Side-chain chemistry at a nanobody interface with the toxin RelE

This site on the addiction module toxin RelE, from the Microgenomates group, mixes hydrophobic side chains with acids and lysines across a helix, strands and loops. A binder has to cover the greasy surface without stranding the charges beside it. All structures and outcomes here are computed, so each change in binding is a prediction rather than a measurement.

Target sequence: MDEKWKIELYENARGEKLVEEFFDSLEAKARLKINHAIELLETFGLEGGYPHVKKLIGSDLWEYRILGSDSIRIFYVSMTGKIFLILHGFKKKKQKTPTKEIRIAEGRLEEYIMRKKPKK

Starting nanobody: QVQLQESGGGLVQPGGSLRLSCAASGFTGRITRQSWVRQAPGEGREWVSSINVHTGRIYYDDSVKGRFTIARDNVKNTLYLLMDSLKSDDTAVYYCTTRLTPATTGQLEEVWGQGTQVTVSS

This is the structural model for those sequences.
Amino acid sequence: MDEKWKIELYENARGEKLVEEFFDSLEAKARLKINHAIELLETFGLEGGYPHVKKLIGSDLWEYRILGSDSIRIFYVSMTGKIFLILHGFKKKKQKTPTKEIRIAEGRLEEYIMRKKPKK
Amino acid sequence: QVQLQESGGGLVQPGGSLRLSCAASGFTGRITRQSWVRQAPGEGREWVSSINVHTGRIYYDDSVKGRFTIARDNVKNTLYLLMDSLKSDDTAVYYCTTRLTPATTGQLEEVWGQGTQVTVSS
């Protein structure tokens, strides 16, 4: 039996729960779909998002497509220690993922990594 | 296990130049990004510059743009930071970092060097 993966929602250095706030802003139906997607990642790890995920070309980010009327996208990475770090979520307004949403998630990843540097 | 060793720090006068080097060894996975990060005494860490190893795209913090140049020698596995027009505000320990995803785990890992001191003083 493989151990469950830990799901971590990004919080900035001030403790602001930016991803959780996005999730809490969604209608109940959309929130349930996100909860299910997270449960699949938590339970099955790297394969838990198949076939709804893709690796973004030229980036460390994965994109999870949440099926439904809201066209929600989640950016995340898998990290050492069996951790999925959920960095950003947004509602896709156009067919193409906006570059600014990618930049937000990438910036959050860099900020997170900077806070987690080992002292030694 | 990836090991990173910085060198090239030192004491310089304002307006001076330095070249930092970061030698990398022990690769067990795919490198996707390398960066320079600095930390002044009593302050938090400040990102300086990065290179996306896949695409070659280069990024700079606004405070160093036009003064610093990041470069990578893929043959020697060495990352450089060329620093020109140095200011007292640039005084810090400079770390190189390497991001990799080991093929065996698929899990992103960030490796940090031990740092090299840069001091800009009159």

Numbering runs sequentially along each chain, not by an antibody scheme.

The first variant changes threonine 105 to methionine and leucine 108 to tyrosine in the binder's CDR3 loop. Thr105 grazes target Leu46, while Leu108 lies against Asp60 and Met79 and pairs its backbone with Ser78 and Thr80. Predicted affinity is far lower than for the start. No reliable pose emerges, and the blame cannot be divided.

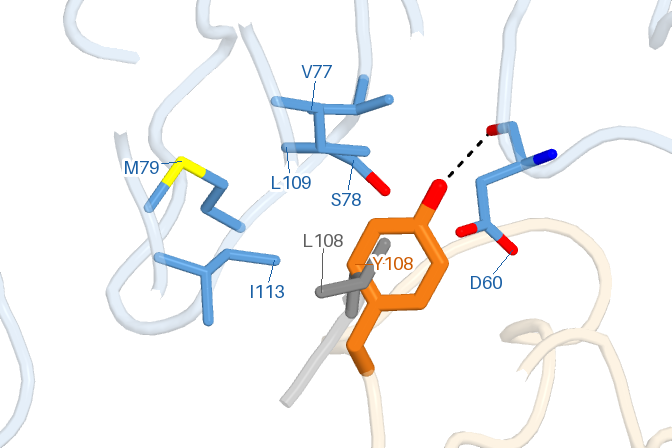
Leucine 108 to tyrosine near target Asp60 and Met79, with the old side chain gray, the new one orange and target residues blue. The close-ups each come from a single predicted structure, whose polar contacts are dashed; only those that persist from model to model count as bonds in the text.

Arginine 99 to tyrosine, also in CDR3, replaces a residue salt-bridged to target Asp60 and Glu110. This variant ranks worse than the start and cannot be placed confidently. Losing both charge pairs is the likely cost.

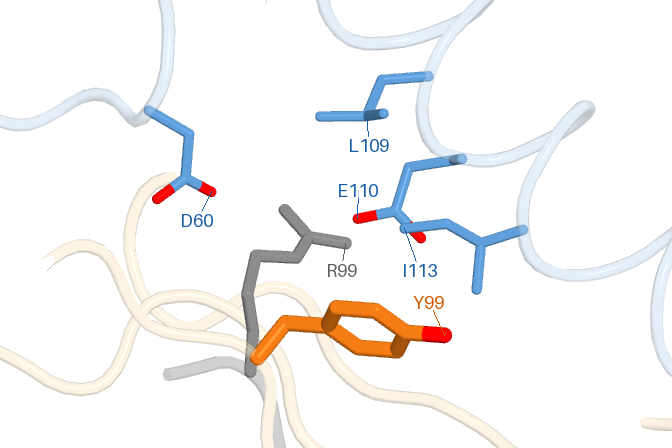
Arginine 99 to tyrosine, with target Asp60, Leu109, Glu110 and Ile113.

Glutamine 107 to isoleucine alters a CDR3 residue that touches target Trp5, Met79, Thr80 and Lys82 and hydrogen-bonds to the backbone of Gly81 and Lys82. It is predicted to bind worse than the start. The pose is uncertain, perhaps because isoleucine cannot supply those bonds.

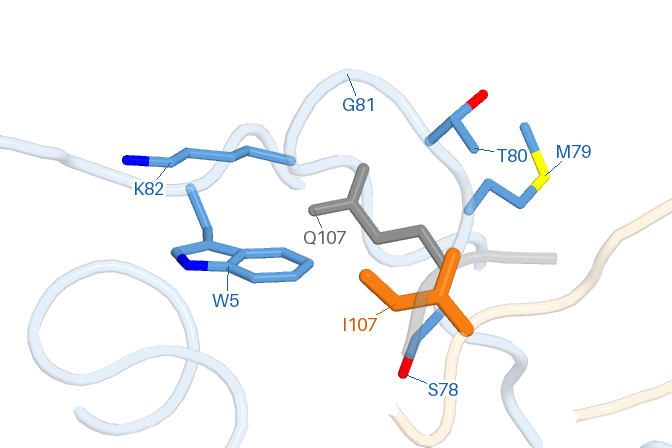
Glutamine 107 to isoleucine, with target Trp5 and Ser78 through Lys82.

Another variant combines arginine 33 to asparagine in CDR1 with glutamate 109 to histidine in CDR3. Arg33 forms a salt bridge with target Glu110, and binder Glu109 only brushes Thr80. The predicted loss against the start is large, with no dependable pose. The missing bridge may contribute, but neither mutation is isolated.

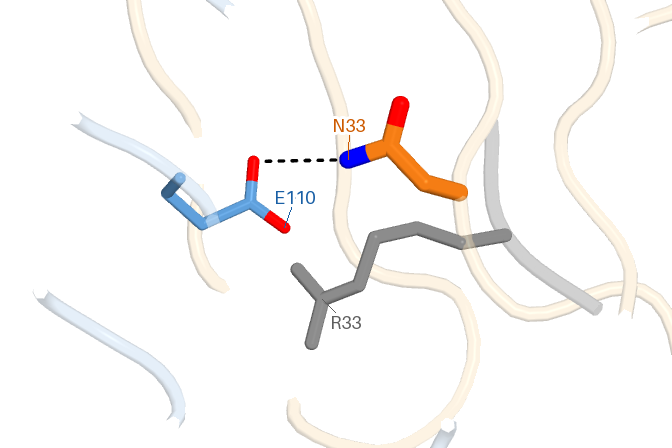
Arginine 33 to asparagine beside target Glu110.

Leucine 108 to phenylalanine revisits the residue resting on target Asp60 and Met79. Predicted affinity decreases, so the start remains the current lead. The ring keeps the backbone pairing and adds target Val77, Leu109 and Ile113, but binder Gln107 loses its bonds to Gly81 and Lys82. Extra bulk seems to unsettle the neighboring residue.

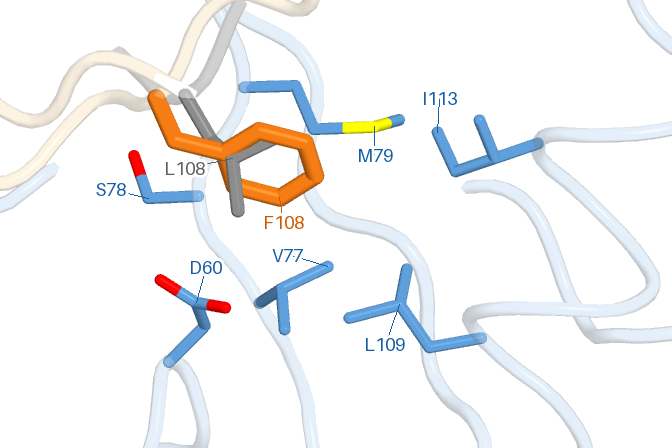
Leucine 108 to phenylalanine among target Val77, Met79, Leu109 and Ile113.

Glycine 106 to phenylalanine adds a side chain where CDR3 offers only a backbone hydrogen bond to target Ser78. The variant ranks better and becomes the current lead. Phe106 meets target Leu46 and Trp62, while binder His54 gains contacts with Gly58 and Ser59. The ring probably buries hydrophobic surface that glycine leaves open.

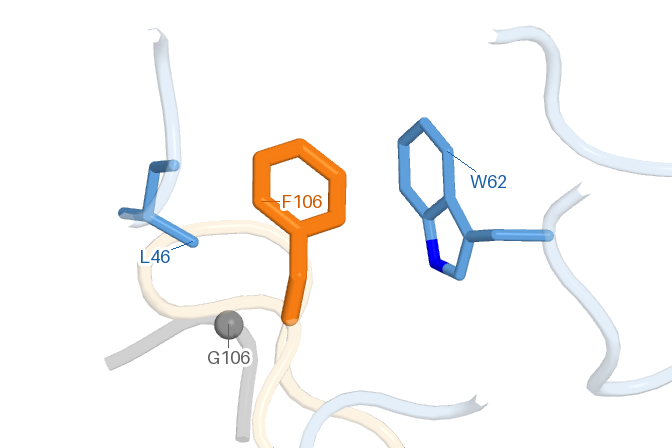
Glycine 106 to phenylalanine, with target Leu46 and Trp62.

On that background, threonine 101 to glutamine changes a CDR3 residue that scarcely reaches target Asp60. Predicted affinity increases, and the mutation is carried forward. Gln101 hydrogen-bonds to target Lys55, presumably because its longer side chain spans a gap that threonine cannot.

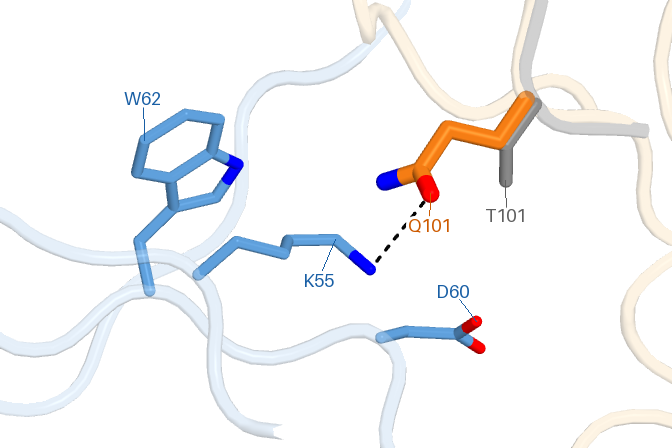
Threonine 101 to glutamine, with target Lys55, Asp60 and Trp62.

Next come glutamine 107 to asparagine and glutamate 110 to tryptophan, both in CDR3. Gln107 holds the target backbone at Gly81 and Lys82, and the binder's Glu110 leans on target Ile113. The pair ranks far worse than the current lead and yields no trustworthy pose. A shorter amide, a bulky indole or both could be responsible.

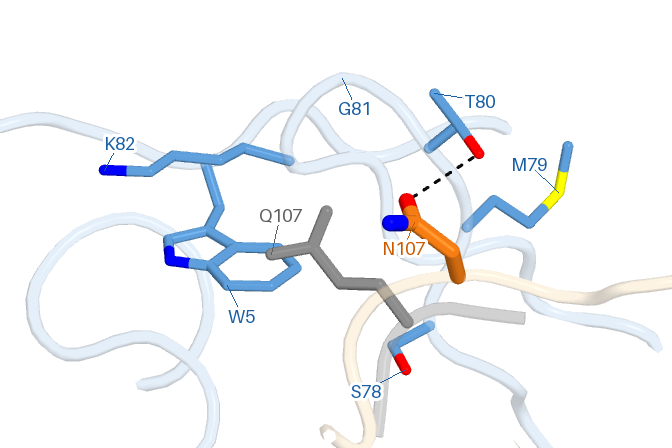
Glutamine 107 to asparagine, with target Trp5, Gly81 and Lys82.

Arginine 99 to tyrosine and glutamine 107 to isoleucine are now made together, replacing the salt bridges to target Asp60 and Glu110 and the bonds to Gly81 and Lys82. The result is a predicted gain, and both join the current lead. In a shifted pose, Tyr99 rests on target Ile113, and Ile107 fits against Trp5, Leu46, Ser78, Met79 and Thr80. Binder Arg33 picks up a bridge to Asp60, and binder Ser35 bonds to Lys117.

Each mutation ranks worse alone on the start, so context matters. The shift may let Arg33 take over from Arg99, but whether the two mutations need each other, Phe106 or Gln101 is unresolved.

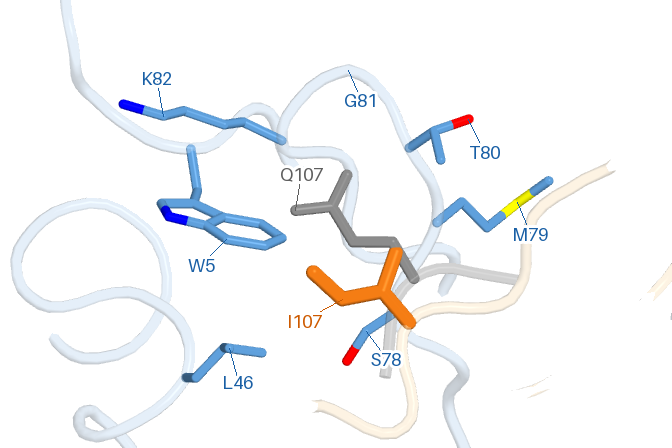
Glutamine 107 to isoleucine, with target Trp5, Leu46 and Met79.

Arginine 33 to lysine keeps the charge of a residue now bridging target Asp60 and Glu110 and touching Ile113. This variant is predicted to bind worse than the current lead. The pose moves, Lys33 bonds to the backbone of target Ile113, Met114 and Lys116, and binder Ser35 loses Lys117. Lysine's single amine probably cannot span both acids as arginine does.

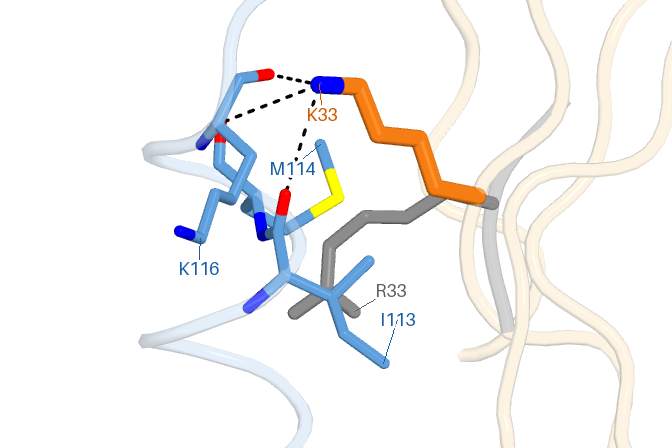
Arginine 33 to lysine near target Ile113, Met114 and Lys116, with the old binder laid onto the new pose.

Glutamine 101 to threonine and isoleucine 107 to glutamine restore two starting residues. Gln101 bonds to target Lys55 and the Asp60 backbone, while Ile107 covers the patch around Trp5 and Leu46. Predicted affinity falls far below the current lead's, and no firm pose results. Tyr99 may depend on one or both of the replaced residues, since Phe106 is still present.

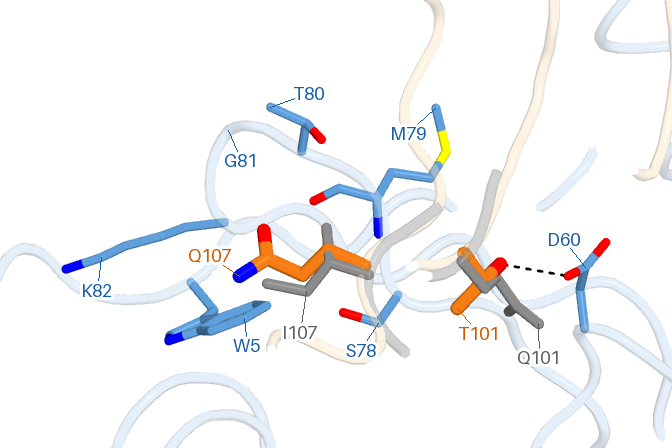
Isoleucine 107 to glutamine and glutamine 101 to threonine, with target Trp5, Asp60 and Met79.

Arginine 33 to tyrosine removes the charge that pairs with target Asp60 and Glu110. The variant is predicted to bind better and becomes the current lead. Tyr33 lies along the target helix at Leu109, Glu110 and Ile113, while binder Thr32 bonds to Asp60 and binder Arg30 to the Gly58 backbone. Covering the helix seems to outweigh the salt bridges when neighbors supply the polar contacts.

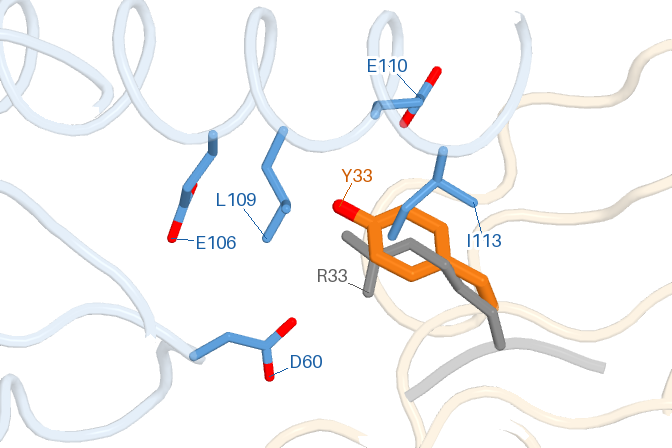
Arginine 33 to tyrosine, with target Asp60, Leu109, Glu110 and Ile113.

Tyrosine 33 to glutamate and tyrosine 99 to serine replace two rings that share target Ile113. A large predicted loss against the current lead follows, without a credible pose. Lost hydrophobic cover and repulsion from the target's acids are both plausible causes.

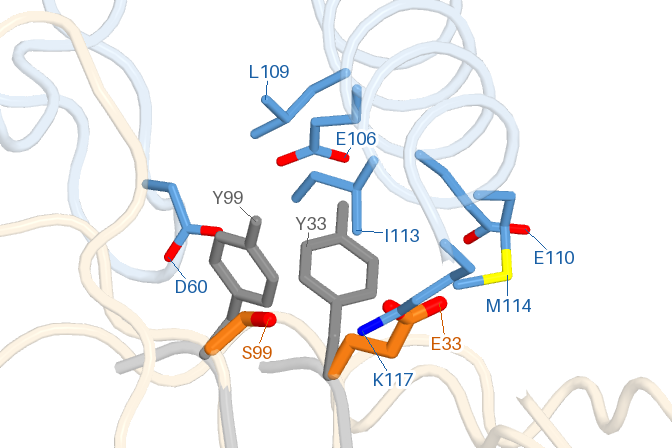
Tyrosine 33 to glutamate and tyrosine 99 to serine, laid onto the earlier pose near target Asp60, Glu110 and Ile113.

Phenylalanine 106 to valine comes with isoleucine 107 to proline. Phe106 now sits against target Lys55 and Trp62, and Ile107 against Trp5, Leu46, Ser78 and Met79. The variant ranks far worse than the current lead. Val106 finds no consistent contact, Pro107 misses Trp5 and Leu46, and binder Gln101 loses its hydrogen bonds. Shorter reach and proline's constrained backbone may both contribute.

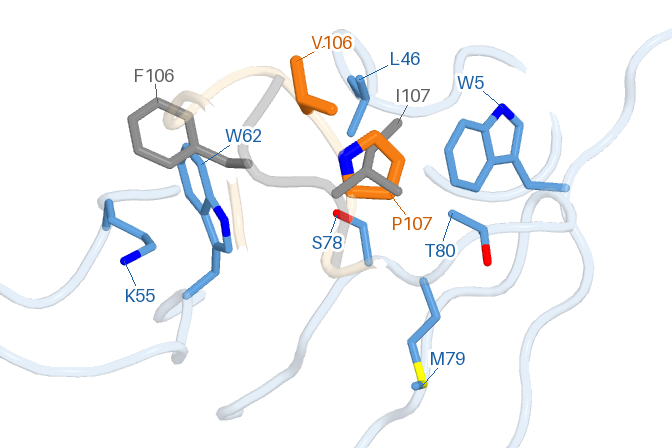
Isoleucine 107 to proline and phenylalanine 106 to valine, with target Trp5, Leu46, Lys55 and Trp62.

Tyrosine 33 to phenylalanine takes the hydroxyl off the ring covering target Leu109, Glu110 and Ile113. Predicted affinity is about the same, and the current lead keeps tyrosine. Phe33 touches target Glu110, Ile113, Met114 and Lys117, suggesting that the ring matters more than its hydroxyl.

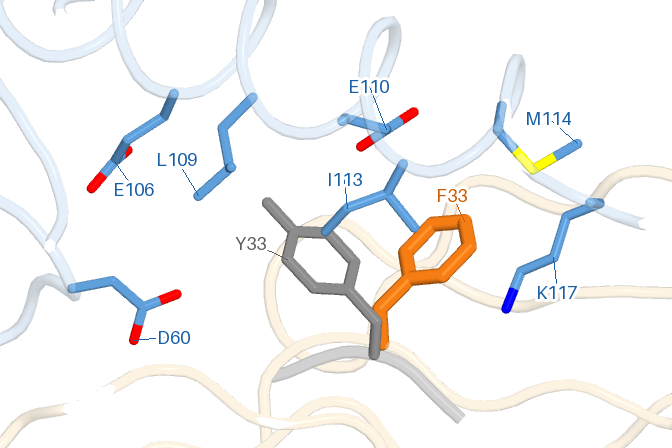
Tyrosine 33 to phenylalanine, with target Glu110, Ile113, Met114 and Lys117.

The best design overall carries Tyr33, Tyr99, Gln101, Phe106 and Ile107. It is predicted to bind far better than the start, with a confidently modelled interface.

Final sequence: QVQLQESGGGLVQPGGSLRLSCAASGFTGRITYQSWVRQAPGEGREWVSSINVHTGRIYYDDSVKGRFTIARDNVKNTLYLLMDSLKSDDTAVYYCTTYLQPATTFILEEVWGQGTQVTVSS

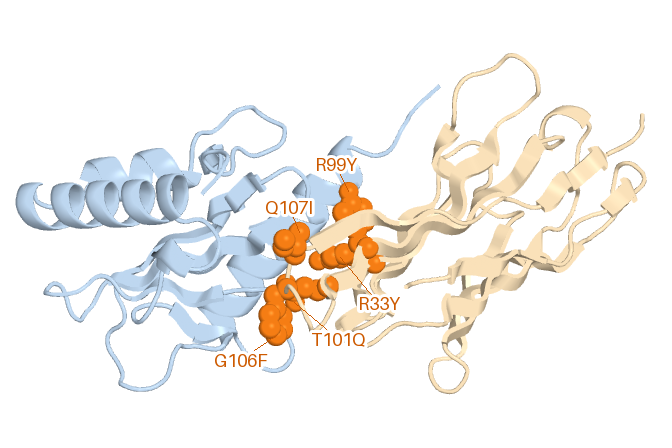
The final complex, with the target pale blue, the binder pale orange and side chains that differ from the start as orange spheres.

The predictions favor a binder whose CDR3 pairs its backbone with target Ser78 and Thr80 through position 108, where leucine is preferred to an aromatic ring. They favor an aromatic at 106 against target Trp62 and a long polar side chain at 101 reaching Lys55. With those present, isoleucine at 107 on target Trp5 and Leu46 and tyrosine at 99 on Ile113 are favored together, though neither helps the start alone. In that setting, position 33 does best with tyrosine or phenylalanine on the target helix. The predictions argue against lysine at 33, against swapping the rings at 33 and 99 for an acid and a small polar residue, and against pairing valine at 106 with proline at 107.